# A minibinder for a helical face of a Kocuria dehydrogenase

The target was a dehydrogenase from Kocuria, possibly just one domain of it. Its binding site was an almost entirely helical surface, with small hydrophobic side chains set among polar and acidic ones, and it extended to the N-terminal segment.

Target sequence: MAFLRDYRAARRDEAELGLGVWRRAHDRFRRGLDRFHQILESLPDTSLAQSVVPTANALADLLPEVRAVCAAAQRTAPSRSYDIPASPGGYLNDVHRELSRAGNAMAQAAEALTMARFMRADDESAAHRLDAVVRRAEAVREHVERAGELLQRG

Starting binder, 77 residues in three helices: MSEEEEIERKIRELERKLEELREKARRRRYSPEKQKKINENIDILEYLIERLKRGFAPDEGIEMAFKKARFIAELLR

Structure prediction before any mutation:
């Protein structure tokens, strides 16, 4: 039911994020996060699923950080379009680029988790796939953190 | 009761159920293999509840969590 997901986010999304590039960046990250968790929740192997839970929780903890970055960017330079607002030294372009890279890393984490799902016949391969999931999740965190740092310096 | 209050009520119900299941799991001894399966599923239920509390959940998230709780209850019989 779309209502539960929309209920918690949508009531505040327009007010805080606007209807432009910052809203889209936030929603893209949320969709990637949803996809990762959907894959985790569909895993038939409860041992693998349990082992990924800490990573899934760490990724979920990034959503309010992404929201804070996008909300602050929207307050600083309101957007109603796909264009990134002009800024001194282009720092808002840099922020948006790091948010995009976080989204890409999230997709890579989801791909790694999908691969781990299919490798249950070889325990060594499954262990390597878990490491890949963890490394991709660390990349997401790093890009989100970088986006926040760039926004603060701007 | 608003839909927001209904969702929050269901989350609190799930939290109570999780604690009940944890307590039941502590009261009996199960084979090592079954205990591992119980622990795995309890950890997954907690994860599902935490996802709901963060406001980041799929459309059927509440139903998924109750389904997991029922599955654990059957494991504990």
């Amino acid at each position: 039911m779309a209502f539960l997901r929309d209920y918690r986010a949508a009531r505040r999304d327009e007010a805080e994020l606007g209807l432009g590039v910052w809203r889209r960046a936030h929603d893209r990250f949320r969709r990637g996060l949803d996809r990762f968790h959907q894959i985790l929740e569909s895993l038939p192997d409860t041992s693998l699923a349990q082992s990924v839970v800490p990573t899934a929780n760490a990724l979920a903890d990034l959503l309010p950080e992404v929201r804070a970055v996008c909300a602050a960017a929207q307050r600083t330079a309101p957007s109603r379009s796909y264009d990134i607002p002009a800024s001194p030294g282009g720092y808002l372009n840099d922020v948006h680029r790091e948010l995009s890279r976080a989204g890409n890393a999230m997709a890579q984490a989801a791909e790694a988790l999908t691969m781990a799902r299919f490798m249950r016949a070889d325990d060594e391969s499954a262990a390597h796939r878990l490491d890949a999931v963890v490394r991709r999740a660390e990349a997401v965190r790093e890009h989100v953190e970088r986006a926040g740092e760039l926004l603060q310096r701007g | 009761m608003s839909e927001e209050e209904e969702i929050e009520r269901k989350i609190r119900e799930l939290e109570r159920k999780l604690e009940e299941l944890r307590e039941k799991a502590r009261r009996r001894r199960y084979s090592p293999e079954k205990q591992k399966k119980i622990n795995e599923n309890i950890d997954i239920l907690e994860y599902l509840i935490e996802r709901l509390k963060r406001g980041f959940a799929p459309d059927e998230g509440i139903e998924m969590a109750f389904k997991k709780a029922r599955f654990i209850a059957e494991l504990l019989r």

All structures and outcomes here were computed from a structural model, so they are plausible but untested predictions. At each step a script made several changes to the parent, meaning the best design up to that point.

At the start, binder helix 2 made most of the interface. At one end, its E40, D43 and I44 sat around target T46, S47, A49 and Q50. In the middle, its Y47, L48 and R51 met the patch around target H37 and E41, and at the far end its R54 reached target N57, A60 and D61.

## Helix 2 and the loop beyond it

Step 1 combined E40→Y with L52→D. Set against the parent, the variant was predicted to bind far more weakly. Binder E40 had hydrogen-bonded to target T46 and rested against S47 and Q50, while binder L52 had no lasting contact. The variant could not be placed reliably on the target, so its contacts were unknown. Tyrosine may have been too bulky for that polar corner, or aspartate, a poor helix former, may have unsettled the binder.

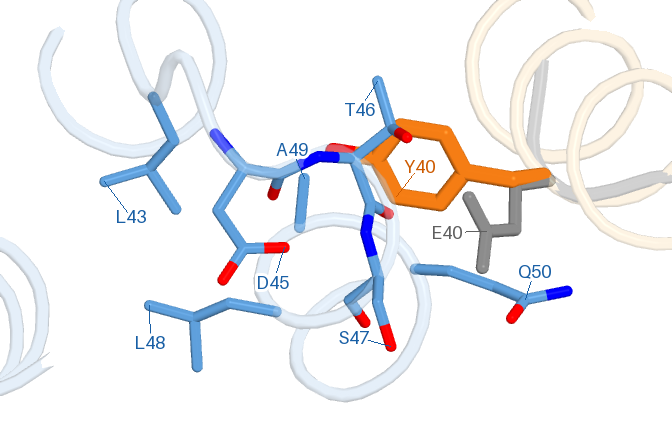
E40→Y overlaid on the parent's pose near target T46, S47 and Q50, with the old side chain gray, the new one orange and target residues blue. Here and below, any dashes link polar atoms that lie close in one sampled model; the text counts only contacts that most of the models share.

Step 2 made E6→I, D59→E, G61→A and M64→K. The predicted affinity exceeded the parent's, and all four were carried forward. Binder M64 had simply leaned on target E41, whereas lysine kept that packing and added a salt bridge. Binder I6 grazed target M1, binder A61 made no steady contact, and binder E59 gave up the aspartate's hold on target A2 and R5. Meanwhile binder Y47 moved its hydrogen bond from target E41 to H37. The new charge pair was an attractive explanation, though it was not tested alone.

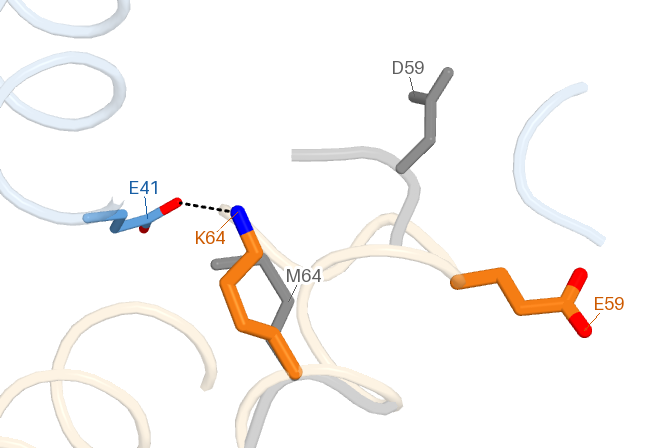
D59→E and M64→K with target E41, the old binder overlaid on the new pose.

Step 3 tried E40→H and F56→K, and the computed verdict was strongly detrimental. Binder E40 had been engaged around target T46, and binder F56 had lain against target L63. No dependable pose emerged. Histidine may have been a poor stand-in for a flexible carboxylate, but the new charge in the loop could also have contributed.

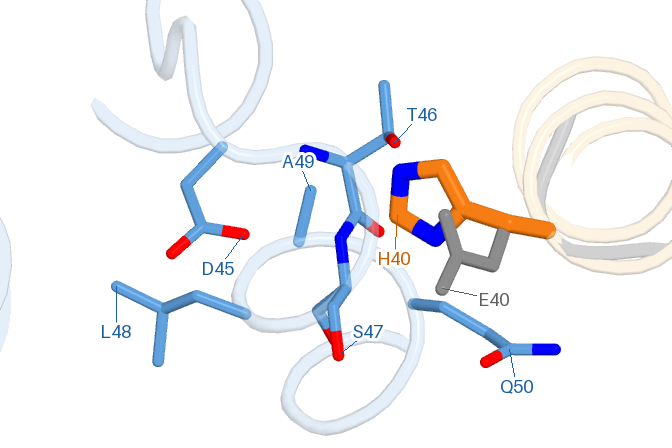
E40→H overlaid on the parent's pose, with target T46, S47 and Q50.

Step 4 brought I44→T, Y47→H, R51→W and A57→Q. Compared with the parent, modelled binding was far inferior. Binder I44 had covered target T46 and A49, binder Y47 had spread over target H37, L40, V53 and A56, and binder R51 had paired with target E41. Binder A57 had only skimmed target R5. The complex was too uncertain to read, but less hydrophobic surface and a missing positive charge plausibly weakened its centre.

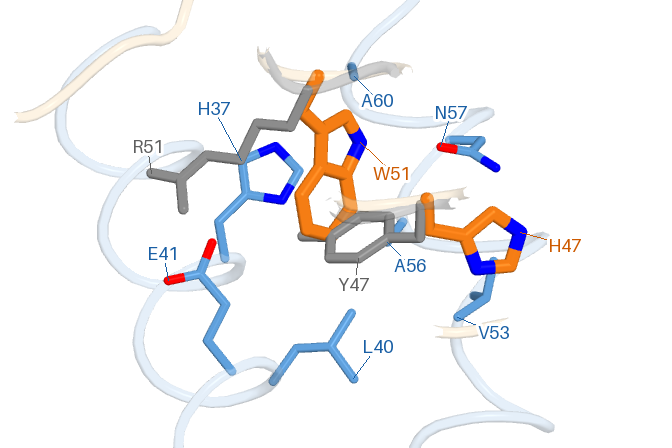
Y47→H and R51→W on the parent's pose, among target H37, L40, E41 and V53.

Step 5 paired E4→D with F56→S. The expected affinity surpassed that of the parent, and the variant took its place. Binder residue 4 traded a glancing contact with target R8 for one with R5. Binder residue 56 left target L63 and, as serine, just brushed target D34. These contacts did not explain the gain, though they suggested that the aromatic ring was dispensable.

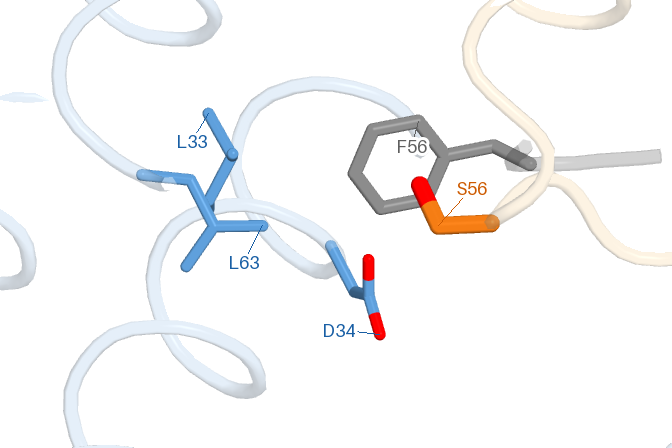
F56→S beside target L33, D34 and L63.

## The target's N-terminus and the central patch

Step 6 introduced E3→K, I7→L, R51→H and E59→P, which were predicted to be severely detrimental. Binder E3 had packed against target M1 and A2 and hydrogen-bonded to the A2 backbone. Binder I7 had touched target R5, and binder E59 target A2. With no trustworthy pose, the suspects included the loss of binder R51's salt bridge to target E41 and a lysine brought near the target's basic N-terminal segment.

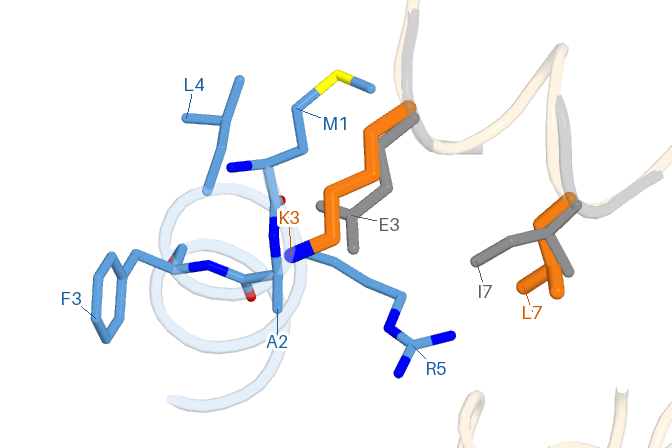
E3→K and I7→L on the parent's pose, with target M1 through R5.

Step 7 made Y47→K, S56→R, A57→E and K64→Y. Next to the parent, the variant's computed binding was much poorer. Binder residues 56 and 57 had contributed little directly, but binder Y47 had by then hydrogen-bonded to target H37 and E41, and binder K64 had paired with that same glutamate. The model settled on no clear arrangement. Lysine probably could not replace a broad ring over target L40 and V53, and tyrosine at 64 offered no charge.

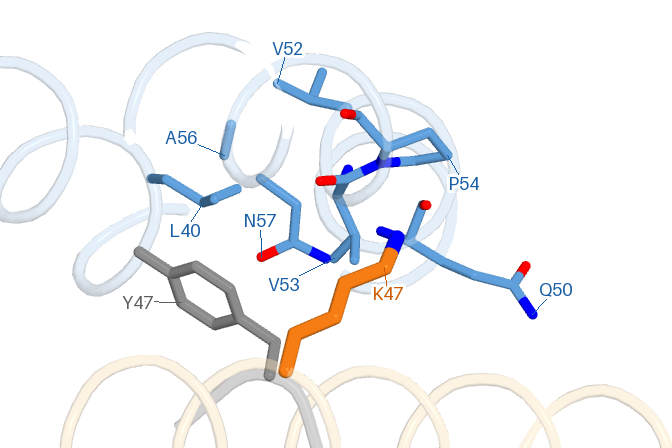
Y47→K on the parent's pose, near target L40, V53 and A56.

Step 8 combined E3→F, I7→L, N41→S and R51→E. The predicted affinity trailed the parent's by a wide margin. Binder E3 and I7 had held the target's N-terminal segment, and binder N41 had only grazed target T46. The new pose was unreliable, but putting glutamate at binder position 51, opposite target E41, likely turned an attraction into a repulsion.

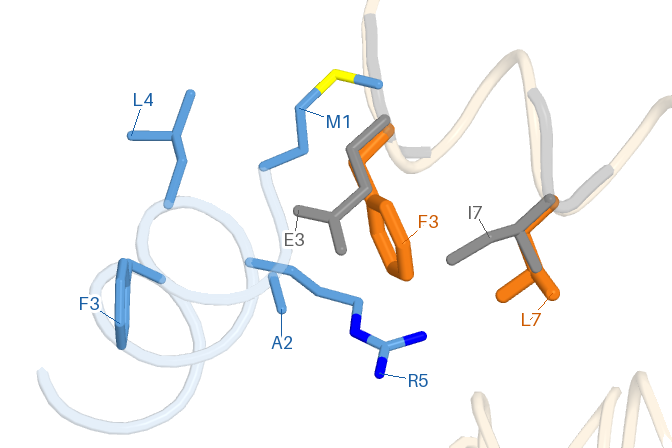
E3→F and I7→L on the parent's pose, beside target M1, A2 and R5.

Step 9 tested K37→F with K64→R, and the modelled effect was highly unfavorable. Binder K37 had no persistent contact in this parent, and arginine preserved the charge with which binder K64 had met target E41. The old contacts therefore gave no clear reason, and there was no credible new pose to inspect.

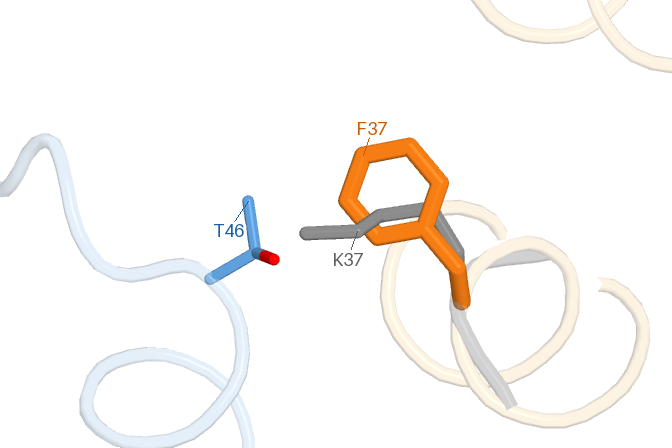
K37→F on the parent's pose, next to target T46.

Step 10 made E3→N and Y47→F. Weighed against the parent, the variant was expected to bind far less well. Phenylalanine kept the ring of binder Y47 but lacked the hydroxyl that had bonded to target H37 and E41, while asparagine removed a negative charge near the target's N-terminus. The binder's placement became uncertain, and either loss could have been responsible.

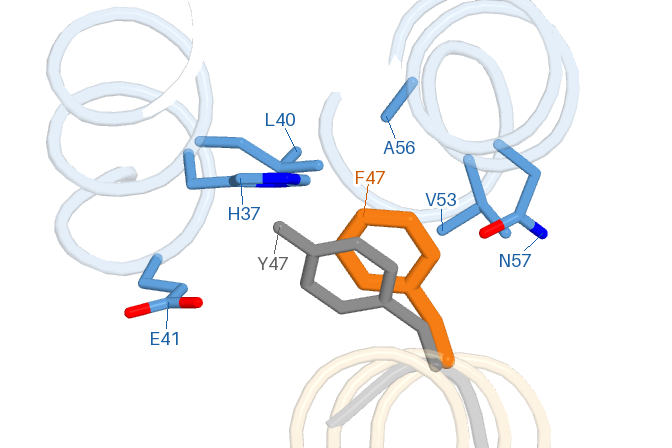
Y47→F on the parent's pose, surrounded by target H37, L40, E41 and V53.

## Helix 3 and the edges of the site

Step 11 paired E59→A with K68→R. The computed affinity fell below the parent's. Alanine lost the contact that binder E59 had made with target A2, and binder R68 only brushed target E41 and T46, much as the lysine had brushed T46. Binder R54 also slipped off target A60. Thinner packing around the rim may have accounted for the decline.

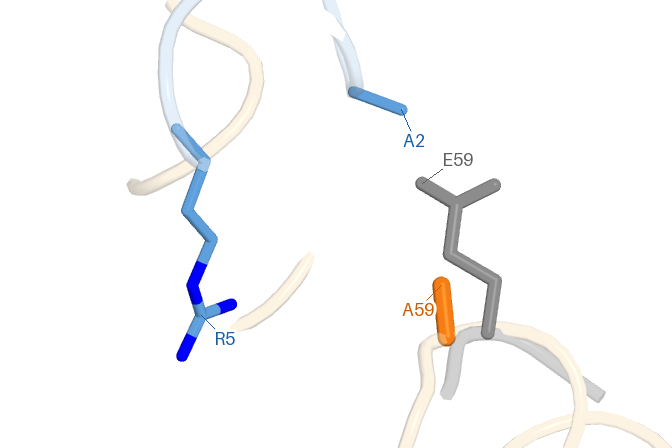
E59→A with target A2 and R5.

Step 12 introduced N41→L, R54→Y, A57→L and E59→D, and the predicted verdict was sharply negative. Binder R54 had hydrogen-bonded to target N57, lain across A60 and formed a salt bridge with D61, a combination well suited to a long, positively charged side chain. The other positions had made peripheral contacts at most. That made the arginine the likeliest loss, although no firm pose was available to check.

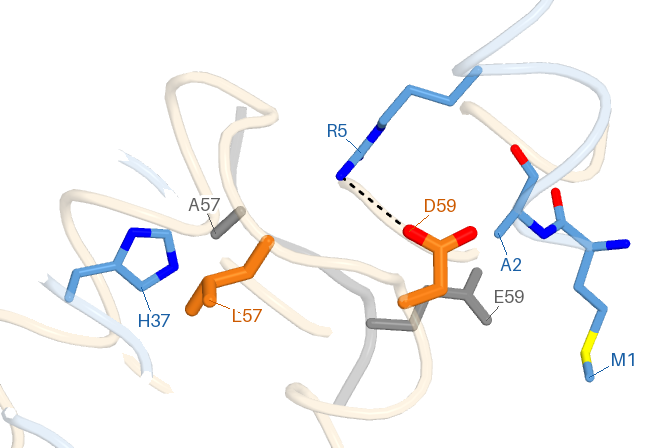
E59→D and A57→L with target M1, A2, R5 and H37.

Step 13 made E3→R and R54→M. Relative to the parent, modelled binding was much weaker. Methionine could not reproduce binder R54's salt bridge to target D61, and arginine reversed the charge where binder E3 had met target M1 and A2. The variant found no convincing position, and the two effects could not be separated.

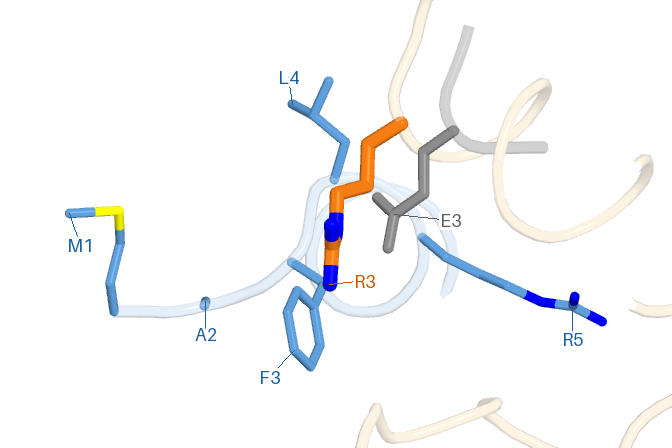
E3→R alongside target M1 through R5.

## Along the face from target Q50 to the N-terminus

Step 14 combined D43→T with L52→A. The predicted affinity rose above the parent's, and both changes were kept. Binder D43 had hydrogen-bonded to target Q50. Threonine gave up that bond but stayed against Q50 and also reached target V53, a nonpolar neighbour suited to its methyl group. Binder residue 52 remained out of steady contact. Elsewhere, binder E60 and K64 gained hydrogen bonds to target Q38, and K64 packed against target E41. A closer overall fit seemed likely, and either change could have helped.

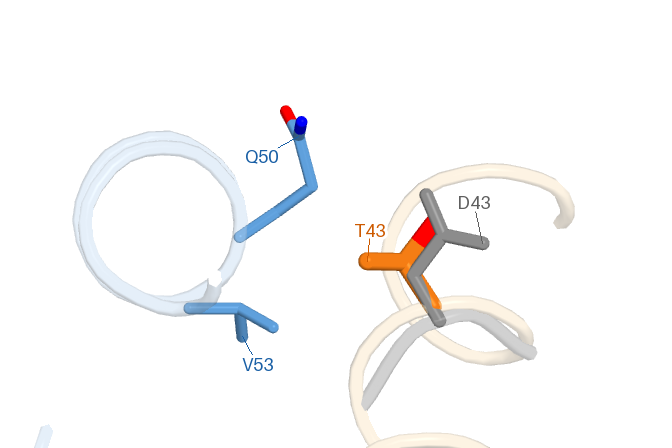
D43→T with target Q50 and V53.

Step 15 tried R51→E and E60→N, a pair computed to be very damaging. Binder R51 had rested on target H37 and paired with target E41, and binder E60 had bonded to target Q38. No reliable complex was obtained. As in step 8, an acid facing target E41 was a reasonable suspect.

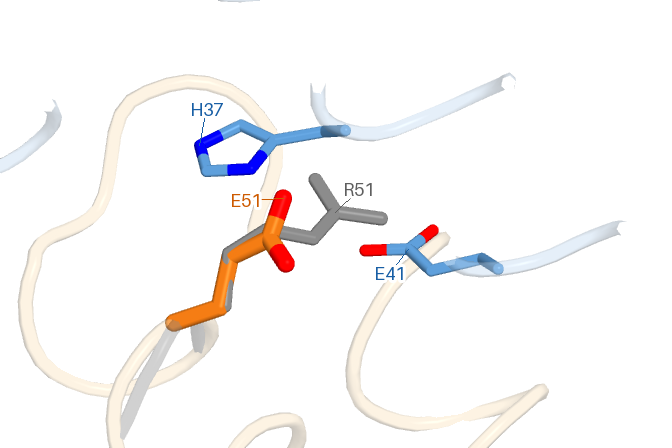
R51→E on the parent's pose, opposite target H37 and E41.

Step 16 brought K37→R, E40→T, P58→F and K64→R. Set beside the parent, the variant was far inferior in predicted binding. Binder K37 and E40 had hydrogen-bonded to target T46, with E40 also reaching the backbone of target S47. Binder P58 had lain on target R5, and binder K64 had bridged target Q38 and E41. The pose was unresolved. Threonine may have been too short at 40, and the recurrence of K64→R from step 9 hinted that charge alone was not enough there.

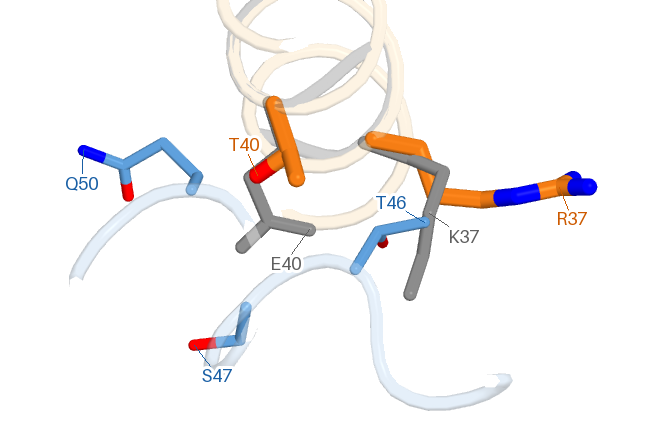
E40→T and K37→R on the parent's pose, near target T46, S47 and Q50.

Step 17 paired R51→Y with G55→A. The expected affinity lagged behind the parent's. Binder Y51 still covered target H37 and found a hydrogen bond to target D34, but the salt bridge to E41 was gone. Binder Y47 also let go of target E41, and binder K37 lost its bond to target T46. Binder A55, like the glycine, scarcely met target R5. The new bond apparently did not repay those losses.

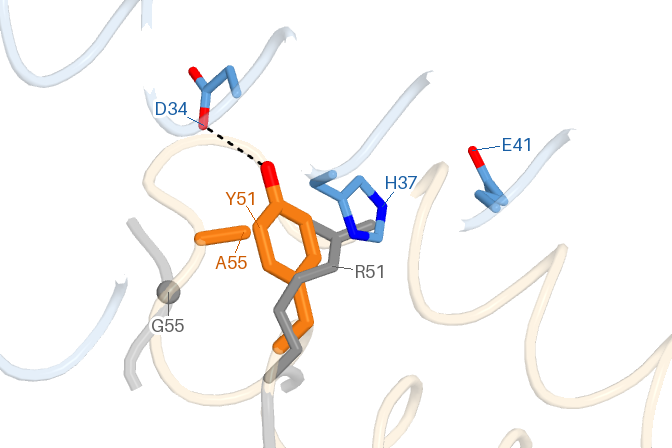
R51→Y and G55→A with target D34, H37 and E41.

Step 18 made I7→Q, I44→V, Y47→V and E59→R, and the modelled verdict was heavily detrimental. The valines shortened binder side chains that had covered target T46 and A49 and the patch around target L40 and V53. The other changes altered binder I7, which had leaned on target R5, and put a positive charge near that arginine. Without a secure pose, lost central packing was only a likely cause.

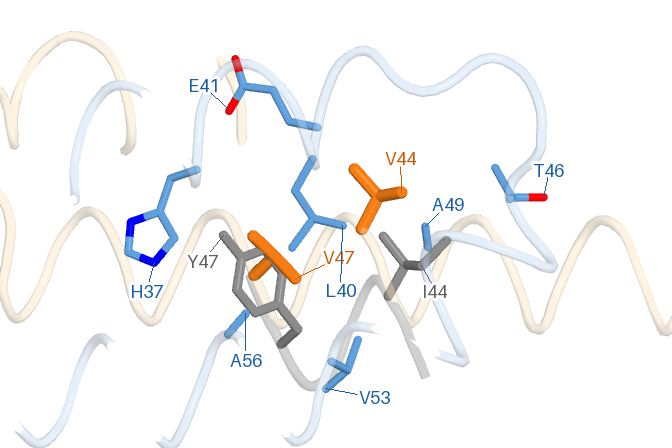
Y47→V and I44→V with target H37, L40, E41, T46, A49 and V53.

Step 19 combined E3→V, R54→P, E59→W and E60→T. Against the parent, computed binding was far weaker. Binder V3 packed against target M1, L4 and R5, and binder W59 against target M1 and A2. However, binder P54 abandoned target N57, A60 and D61, making a backbone hydrogen bond to target R5 instead. The links from binder E60 to target Q38, binder D4 to target R5 and binder Y47 to target E41 also vanished. Gains elsewhere, including a salt bridge from binder R51 to target D34, seemingly could not compensate, and proline may have distorted the end of helix 2.

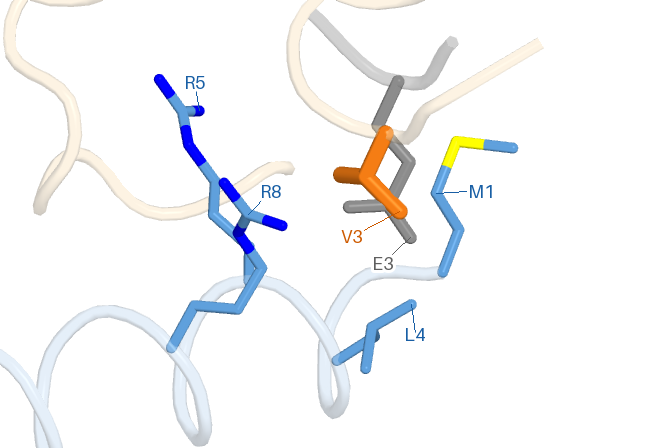
E3→V with target M1, L4, R5 and R8.

## The interface as a whole

The best design came from step 14 and was predicted to bind far better than the start, with a confidently modelled interface. It carried E4→D, E6→I, D43→T, L52→A, F56→S, D59→E, G61→A and M64→K.

Final sequence: MSEDEIIERKIRELERKLEELREKARRRRYSPEKQKKINENITILEYLIERAKRGSAPEEAIEKAFKKARFIAELLR

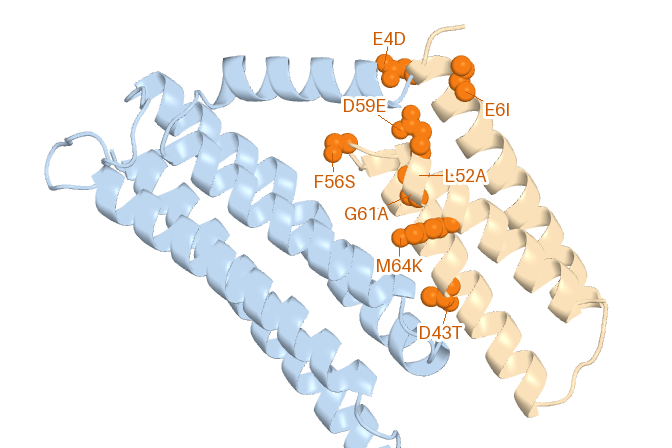
The whole final complex, with the target pale blue, the binder pale orange and the side chains that differ from the start as orange spheres.

Because no change was tested alone, the preferences at individual positions remained inferences. At the centre, the predictions favored binder Y47, with its ring over target L40, V53 and A56 and its hydroxyl by target H37 and E41. They also favored positive charges facing the target's acids: binder R51 and K64 at target E41, and binder R54 at target D61.

Around target T46 and Q50, the preferred binder had a hydrogen-bonding glutamate at 40 and lysine at 37, with isoleucine at 44 and threonine at 43 for packing. It met target M1 and R5 with acids at 3 and 4 and isoleucines at 6 and 7, and needed no aromatic residue at 56.

The predictions disfavored variants that replaced binder E40 or Y47, removed the positive charge at 51 or 54, or gave up the acid at 3. Even the conservative Y47→F and K64→R appeared only in variants predicted to bind far worse, so shape and hydrogen-bond geometry probably mattered alongside charge.